Student: Which surface does this nanobody cover? The target is the DNA-binding domain of a bacterial methylated-DNA-[protein]-cysteine S-methyltransferase.

Target: MSPLRTALYNTIRLIPRGKVATYGILAKHFHTSPRAIASMLAANTLLDTYPCYRIIHTDGRIGGYREWTEEKIRRLYADGIKTVWGKIDLWKHEFTKF

Starting nanobody: EVQLVESGGGLVQPGGSLRLSCTTSTSLLRFNTMGWYRQAPGKQRELVASINRRGRAHYADSMKGRFTISRDNARNTVFLEMNNLTTEDTAVYYCNALRIDPRGEVNGYWGQGTQVTVSS

The two are predicted to dock like this:
Amino acid sequence: MSPLRTALYNTIRLIPRGKVATYGILAKHFHTSPRAIASMLAANTLLDTYPCYRIIHTDGRIGGYREWTEEKIRRLYADGIKTVWGKIDLWKHEFTKF
Amino acid sequence: EVQLVESGGGLVQPGGSLRLSCTTSTSLLRFNTMGWYRQAPGKQRELVASINRRGRAHYADSMKGRFTISRDNARNTVFLEMNNLTTEDTAVYYCNALRIDPRGEVNGYWGQGTQVTVSS
Repeated sequence: MSPLRTALYNTIRLIPRGKVATYGILAKHFHTSPRAIASMLAANTLLDTYPCYRIIHTDGRIGGYREWTEEKIRRLYADGIKTVWGKIDLWKHEFTKF
Repeated sequence: EVQLVESGGGLVQPGGSLRLSCTTSTSLLRFNTMGWYRQAPGKQRELVASINRRGRAHYADSMKGRFTISRDNARNTVFLEMNNLTTEDTAVYYCNALRIDPRGEVNGYWGQGTQVTVSS
């Protein structure tokens, strides 16, 4: 696992249950693109250790490819996070203290 | 309306096995994902396993290799096979179904739960 990917994974551990972060804020933090963040997170196989399902789009959309989007929704639902009109309310749930 | 009924809980010794069942009042194909959750005394409810319409399963990291989720669409039933149980697995186990409508709204349906107690 690359040093950047390791750092990213350890950074998302800071996001507590019931909170989310955006691809945009992580991209800014690591001086890279949101697409690069998404690609690195897609390789994660330890979802409880590295809660990549807590990373969503800046406009509140869940993100992810088809079946992964459903699993993200499942895990966010387990965290007590609900959607309204298909989006998460970032005012309520956003975590920014990286 | 949509009803989910769990069964198969009970008392089991450490190292033992149980099979939980969750029968729905409607076709499983109406739901995007089915899942098992558990809640131990004094703890938050946590996701144990999920399974989608195509049969793809995901597990909490600590349950990998011990628990197996499966579905039988003909019987409208989802199963959780639990092996090598420890006292830390003692909890009420809940079946849950999620329907994600075309607008992206998530509707969750819960069973009443079935008690699993692992004790010597």

Tutor: Mainly a helix running from target Glu67 to Ala78, plus loops around Asp48 and Trp85. Numbering is sequential along each chain, not by an antibody scheme. Every structure and binding verdict here is computed, not measured.

Student: What should changing binder Arg53 to Pro and Asn96 to Phe do to binding?

Tutor: Probably weaken it greatly. Arg53 in CDR2 grazes target Glu70, and Asn96 in CDR3 hydrogen-bonds to target Arg74. The mutant has no reliable pose, and neither change can be blamed individually.

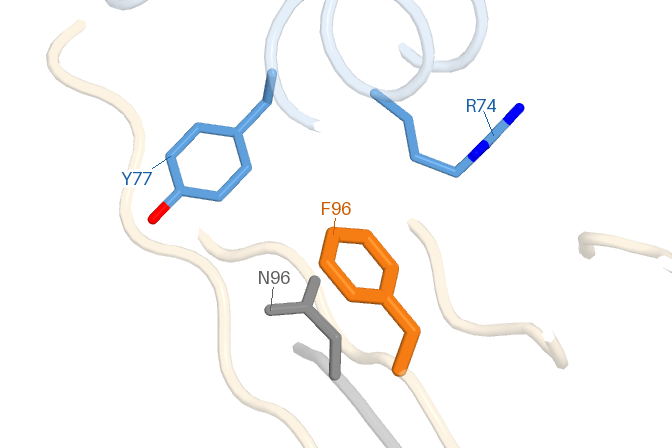
Asn96 to Phe near Arg74 and Tyr77, with old side chains gray, new ones orange and target residues blue. Only one of the repeated predictions is pictured each time, with dashes for its possible hydrogen bonds; only those that persist from model to model count as bonds in the text.

Student: Is Gly108 to Ala an improvement?

Tutor: No, a predicted regression. The added CDR3 methyl rests against target Tyr77, which glycine only brushes, but binder His58 and Tyr59 lose hydrogen bonds to target Glu71 and Arg75. It may nudge the nanobody out of position.

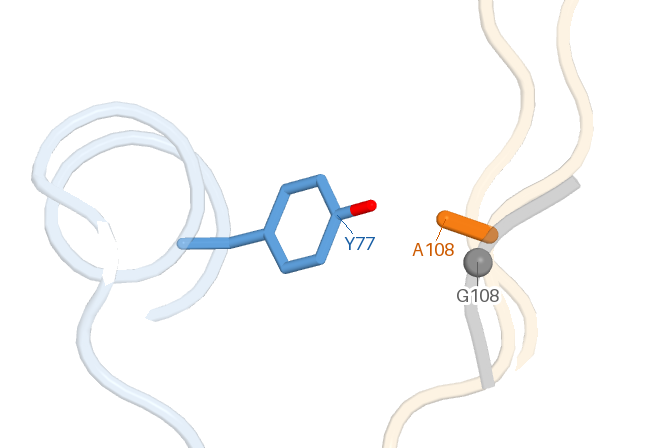
Gly108 to Ala beside target Tyr77.

Student: Does Asn52 to Thr bind more tightly or loosely than the starting design?

Tutor: Far more loosely, by prediction. Asn52 in CDR2 hydrogen-bonds to target Glu67. Threonine could too, but this mutant cannot be placed confidently, so contacts offer no explanation.

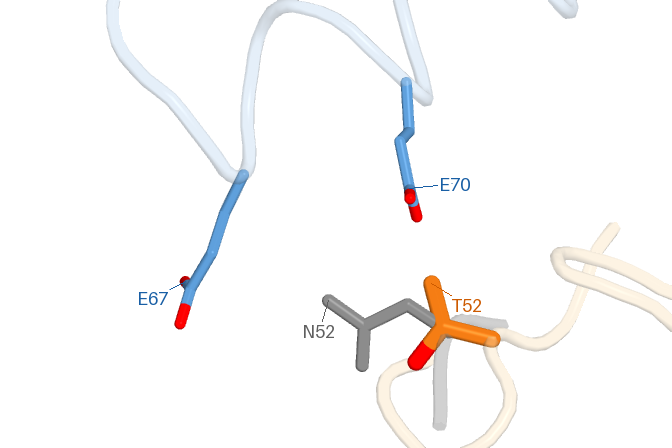
Asn52 to Thr near target Glu67 and Glu70.

Student: Does Thr33 to Gln impair binding?

Tutor: Yes, in the model. Thr33 in CDR1 hydrogen-bonds to target Arg74 through backbone and side chain. With glutamine the pose is uncertain; perhaps the longer residue does not fit.

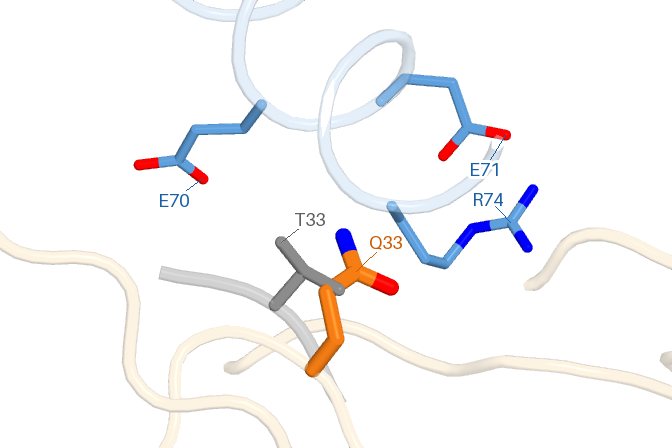
Thr33 to Gln near target Glu70, Glu71 and Arg74.

Student: Is Ser50 to Arg with Ile100 to His harmful or helpful?

Tutor: Very harmful, the predictions say. Ser50 in CDR2 hydrogen-bonds to target Glu71 and touches Arg74, while Ile100 in CDR3 lies against target Glu70 and Ile73. No dependable pose emerges. Crowding at position 50 or lost hydrophobic contact at 100 could be responsible.

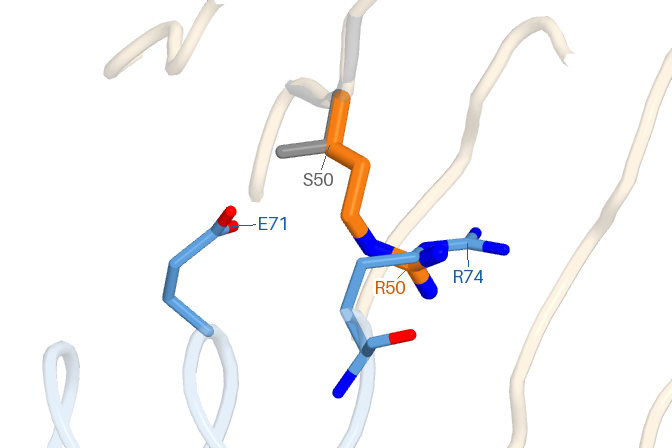
Ser50 to Arg, laid onto the earlier pose, near target Glu71 and Arg74.

Student: Are Asn32 to Leu and Leu98 to Asp tolerated together?

Tutor: No, predicted affinity falls sharply, and the placement becomes unclear. Leucine cannot replace the hydrogen bond from CDR1's Asn32 to target Glu70. Aspartate puts charge where CDR3's Leu98 nestles against target Arg74 and Tyr77. Either could be costly.

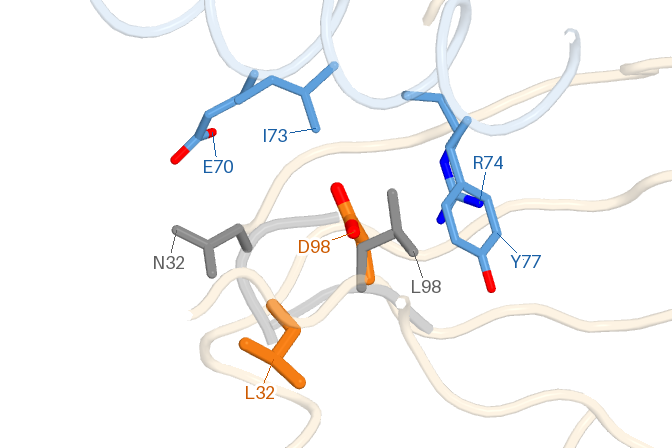
Leu98 to Asp and Asn32 to Leu, laid onto the earlier pose, near target Glu70, Ile73, Arg74 and Tyr77.

Student: What do you expect from Asn96 to Gln with Arg103 to Leu?

Tutor: Probably weaker binding. Gln96 merely skims target Arg74 and Tyr77, giving up the hydrogen bond. Leu103 in CDR3 finds no steady partner, whereas arginine leans on target Trp85. Binder His58 and Tyr59 also lose hydrogen bonds.

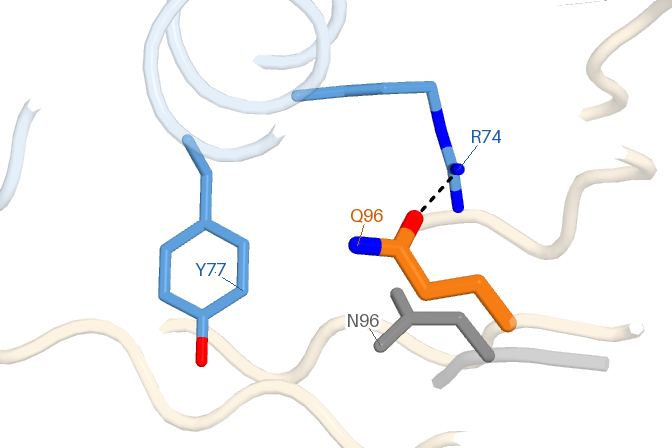
Asn96 to Gln near target Arg74 and Tyr77.

Student: Does Asn52 to Ala with Asn96 to Met improve binding?

Tutor: It is predicted to be neither better nor worse. Both trade hydrogen bonds for packing, Ala52 against target Glu67 and Met96 against target Arg74 and Tyr77. Binder Ser50 gains a bond to Arg74 as Thr33 loses its own, so the exchanges may balance. The original design stays.

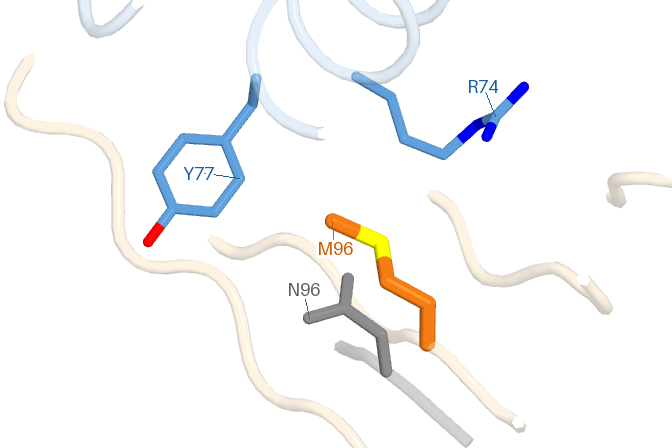
Asn96 to Met near target Arg74 and Tyr77.

Student: Is Arg56 to His tighter or looser?

Tutor: Looser, as modelled. This CDR2 residue's salt bridge with target Glu67 becomes a hydrogen bond, and binder Thr33 loses its bonds to target Arg74. A shorter, mostly neutral side chain may suit the acidic partner less well.

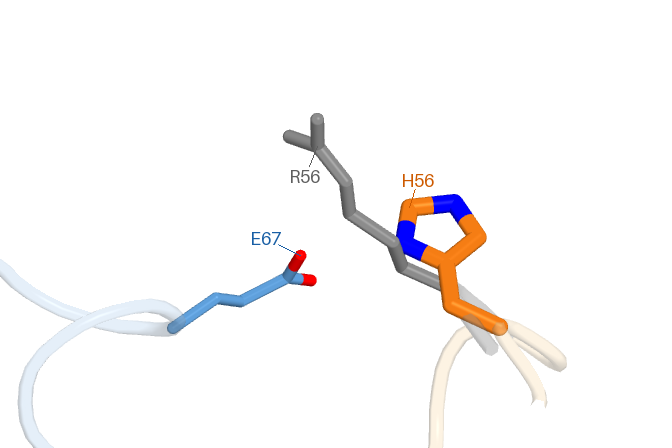
Arg56 to His beside target Glu67.

Student: Does Thr33 to Glu impair binding?

Tutor: Yes, severely in the prediction, with no trustworthy pose replacing threonine's bonds to target Arg74. Glutamate might seem a natural partner for arginine, but target Glu70 and Glu71 are nearby. Given the glutamine result, I suspect excess length, worsened by repulsion.

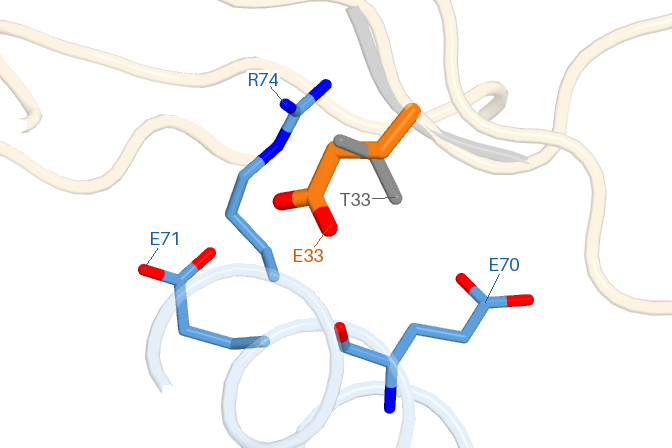
Thr33 to Glu, laid onto the earlier pose, near target Glu70, Glu71 and Arg74.

Student: Is Arg103 to Ser with Val106 to Ile harmful or helpful?

Tutor: Neither, by computation, so they are not kept. Ser103 still touches target Trp85, and CDR3's Ile106 covers target Ile73 and Tyr77 as valine does. That hydrophobic patch seems to accept either branched residue.

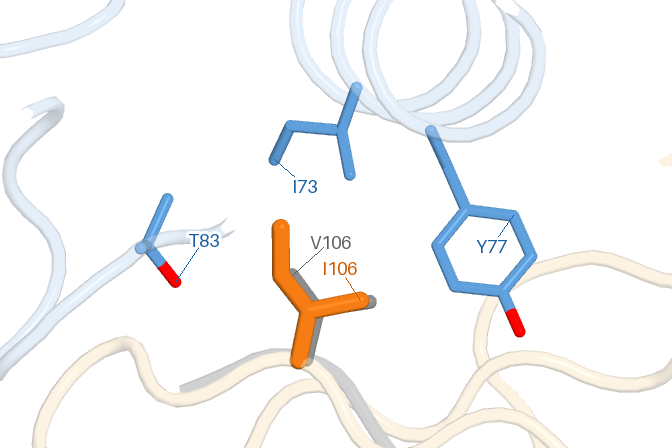
Val106 to Ile near target Ile73, Tyr77 and Thr83.

Student: Are His58 to Phe and Arg103 to Phe tolerated?

Tutor: Yes, and predicted affinity even improves. Phe58 in CDR2 gives up histidine's hydrogen bond to target Glu71 but still lies against it, and Phe103 takes arginine's place on target Trp85. Aromatic rings may bury these surfaces better, though the credit cannot be divided. Both carry forward as the best design so far.

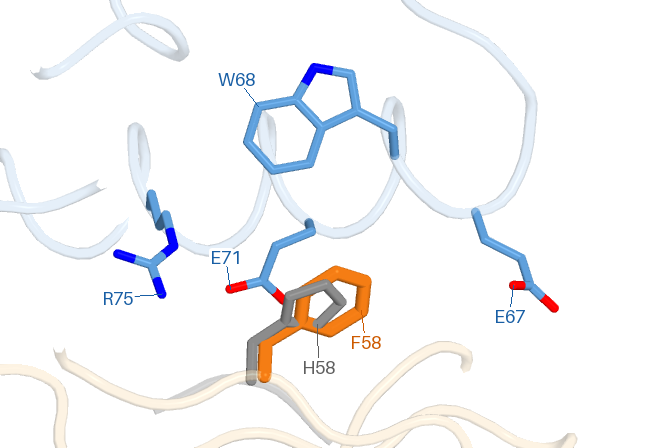
His58 to Phe near target Glu67, Trp68, Glu71 and Arg75.

Student: On that design, what should Ser50 to His with Asn96 to Ile do?

Tutor: Probably weaken binding greatly. Neither serine's hydrogen bond to target Glu71 nor asparagine's to target Arg74 has a credible replacement, as the pose is unresolved. Both mutants enlarging position 50 fare badly, suggesting limited room, but each carries another change.

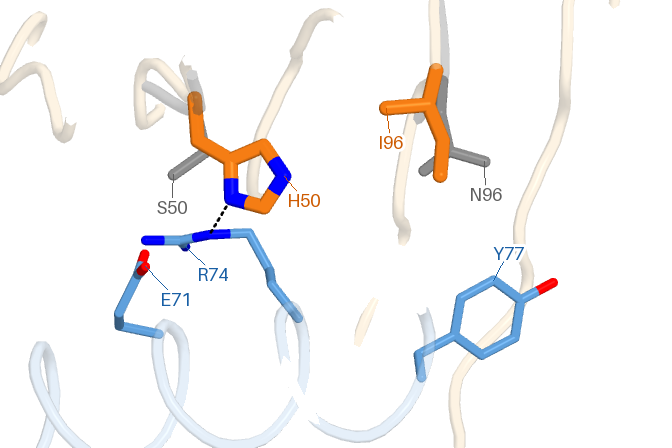
Ser50 to His and Asn96 to Ile near target Glu71, Arg74 and Tyr77.

Student: Is Arg54 to Gly with Glu105 to Pro an improvement?

Tutor: No, a large predicted regression. In CDR2, glycine forfeits the salt bridge to target Glu67. In CDR3, proline loses the hydrogen bond to target Trp85's backbone and only grazes Thr83 and Val84. New backbone bonds from binder Gly104 and Val106 apparently do not compensate.

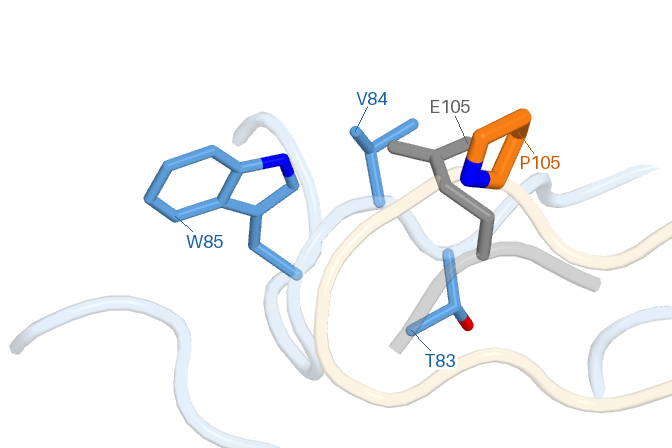
Glu105 to Pro near target Thr83, Val84 and Trp85.

Student: Is Tyr59 to Trp with Asn96 to Glu tighter or looser than the best design so far?

Tutor: Looser, in the prediction. Trp59 in CDR2 keeps the backbone bond to target Arg75, and Glu96 gains a salt bridge with target Arg74. Yet binder Thr33 and Tyr37 lose contacts with Arg74, which may outweigh the new pairing.

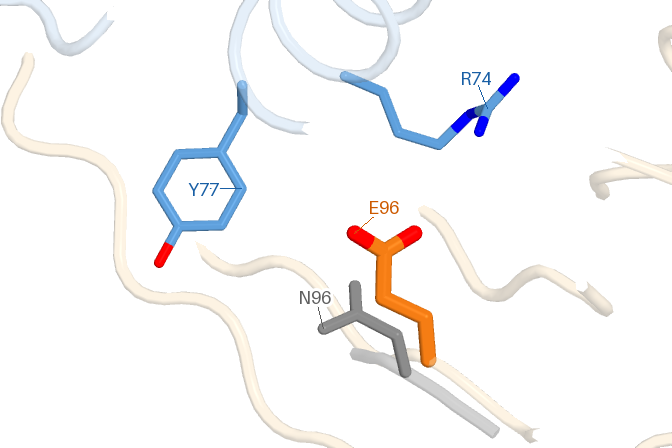
Asn96 to Glu near target Arg74 and Tyr77.

Student: Does Leu98 to Gln impair binding?

Tutor: Yes, heavily by computation, and no convincing pose remains. This lone change suggests that target Tyr77's ring and Arg74's aliphatic stem want a nonpolar neighbor, consistent with the aspartate mutant.

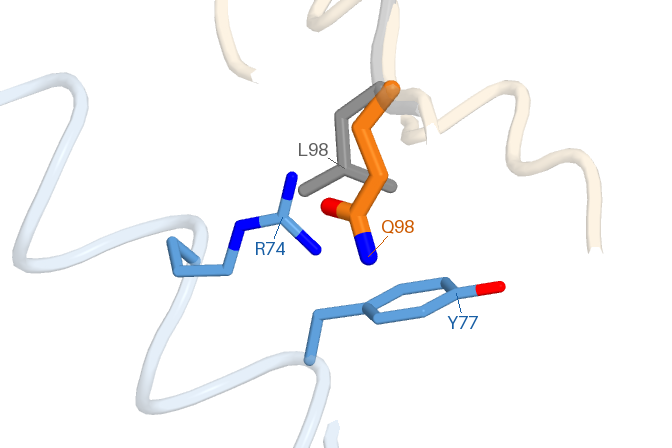
Leu98 to Gln, laid onto the earlier pose, near target Arg74 and Tyr77.

Student: Is Asn52 to Thr harmful or helpful on the current design?

Tutor: Helpful, the model says, and it joins the best design so far. Here asparagine scarcely reaches target Glu67 and Glu70, whereas threonine hydrogen-bonds to Glu67 and presses against it. The same change fares far worse without binder Phe58 and Phe103, so its value seems to depend on background.

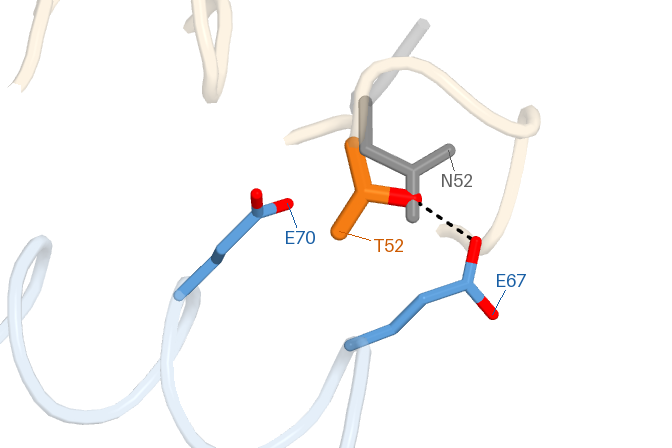
Asn52 to Thr beside target Glu67 and Glu70.

Student: Is Arg56 to Lys tolerated?

Tutor: Yes, with predicted affinity about unchanged, so arginine stays. Both now lie along target Glu67. Unlike histidine, lysine preserves length and positive charge, which may be what matters.

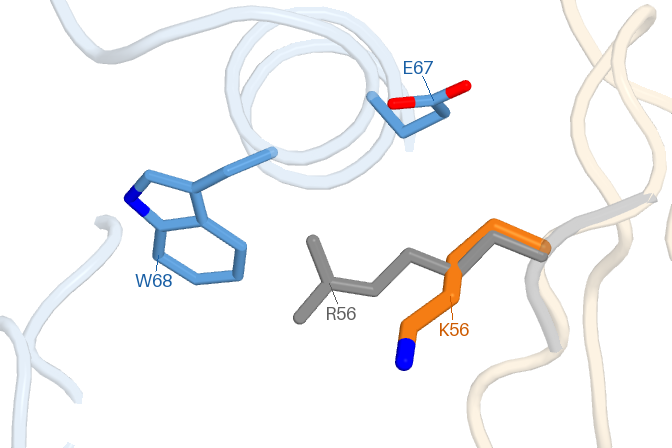
Arg56 to Lys near target Glu67 and Trp68.

Student: What do you expect from Arg53 to Ser with Arg54 to Gly?

Tutor: Probably stronger binding, and both are kept. Arg53 hardly meets target Glu70, but Ser53 hydrogen-bonds to it through backbone and side chain. Gly54 swaps packing on target Glu67 for a backbone bond, while binder Asn32 releases Glu70. Smaller residues may let CDR2 approach closer. Gly54 also appears in an earlier, much poorer mutant, so the credit belongs to this pair in this setting.

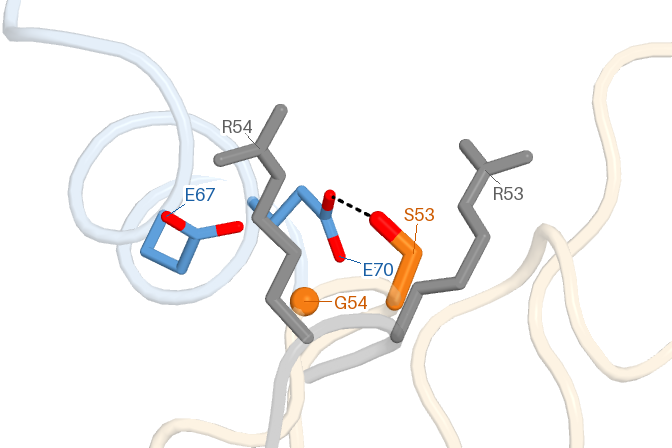
Arg54 to Gly and Arg53 to Ser near target Glu67 and Glu70.

Student: Which design is best overall?

Tutor: That one, with Thr52, Ser53, Gly54, Phe58 and Phe103. It has a confident modelled interface and is predicted to bind far better than the start.

Final nanobody: EVQLVESGGGLVQPGGSLRLSCTTSTSLLRFNTMGWYRQAPGKQRELVASITSGGRAFYADSMKGRFTISRDNARNTVFLEMNNLTTEDTAVYYCNALRIDPFGEVNGYWGQGTQVTVSS

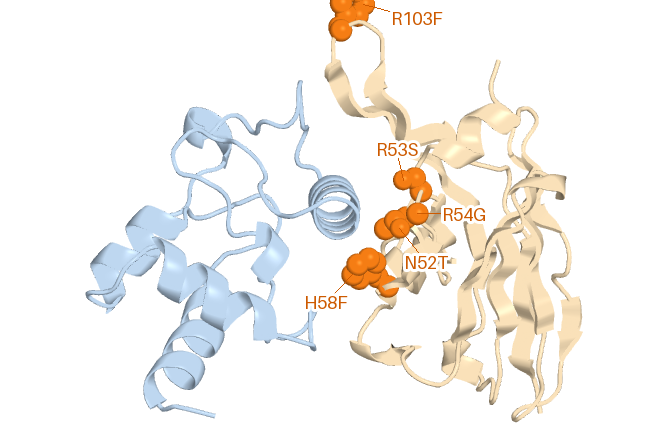
The final complex, target pale blue and binder pale orange, with side chains that differ from the start as orange spheres.

Student: What does this target want from a binder?

Tutor: The predictions favor surrounding target Arg74 with hydrogen bonds from binder Thr33, Tyr37 and Asn96, and nonpolar packing from Leu47 and Leu98. Target Glu67, Glu70 and Glu71 suit small binder residues at 50 and 52 to 54, offering hydroxyl or backbone bonds, with arginine or lysine at 56. The phenylalanines are favored as a pair, Phe58 against target Trp68 and Glu71, and Phe103 bonding to Trp85 through its backbone. Binder position 106 takes a branched hydrophobe against target Ile73, while framework Asp61 and Lys64 hold the target loop from Thr45 to Thr49.

They disfavor long side chains at binder position 33, polar ones at 98, histidine at 56, alanine at 108 and, less certainly, bulk at 50. They also warn against adding a salt bridge at the expense of neighboring contacts, or assuming a change behaves alike in every background.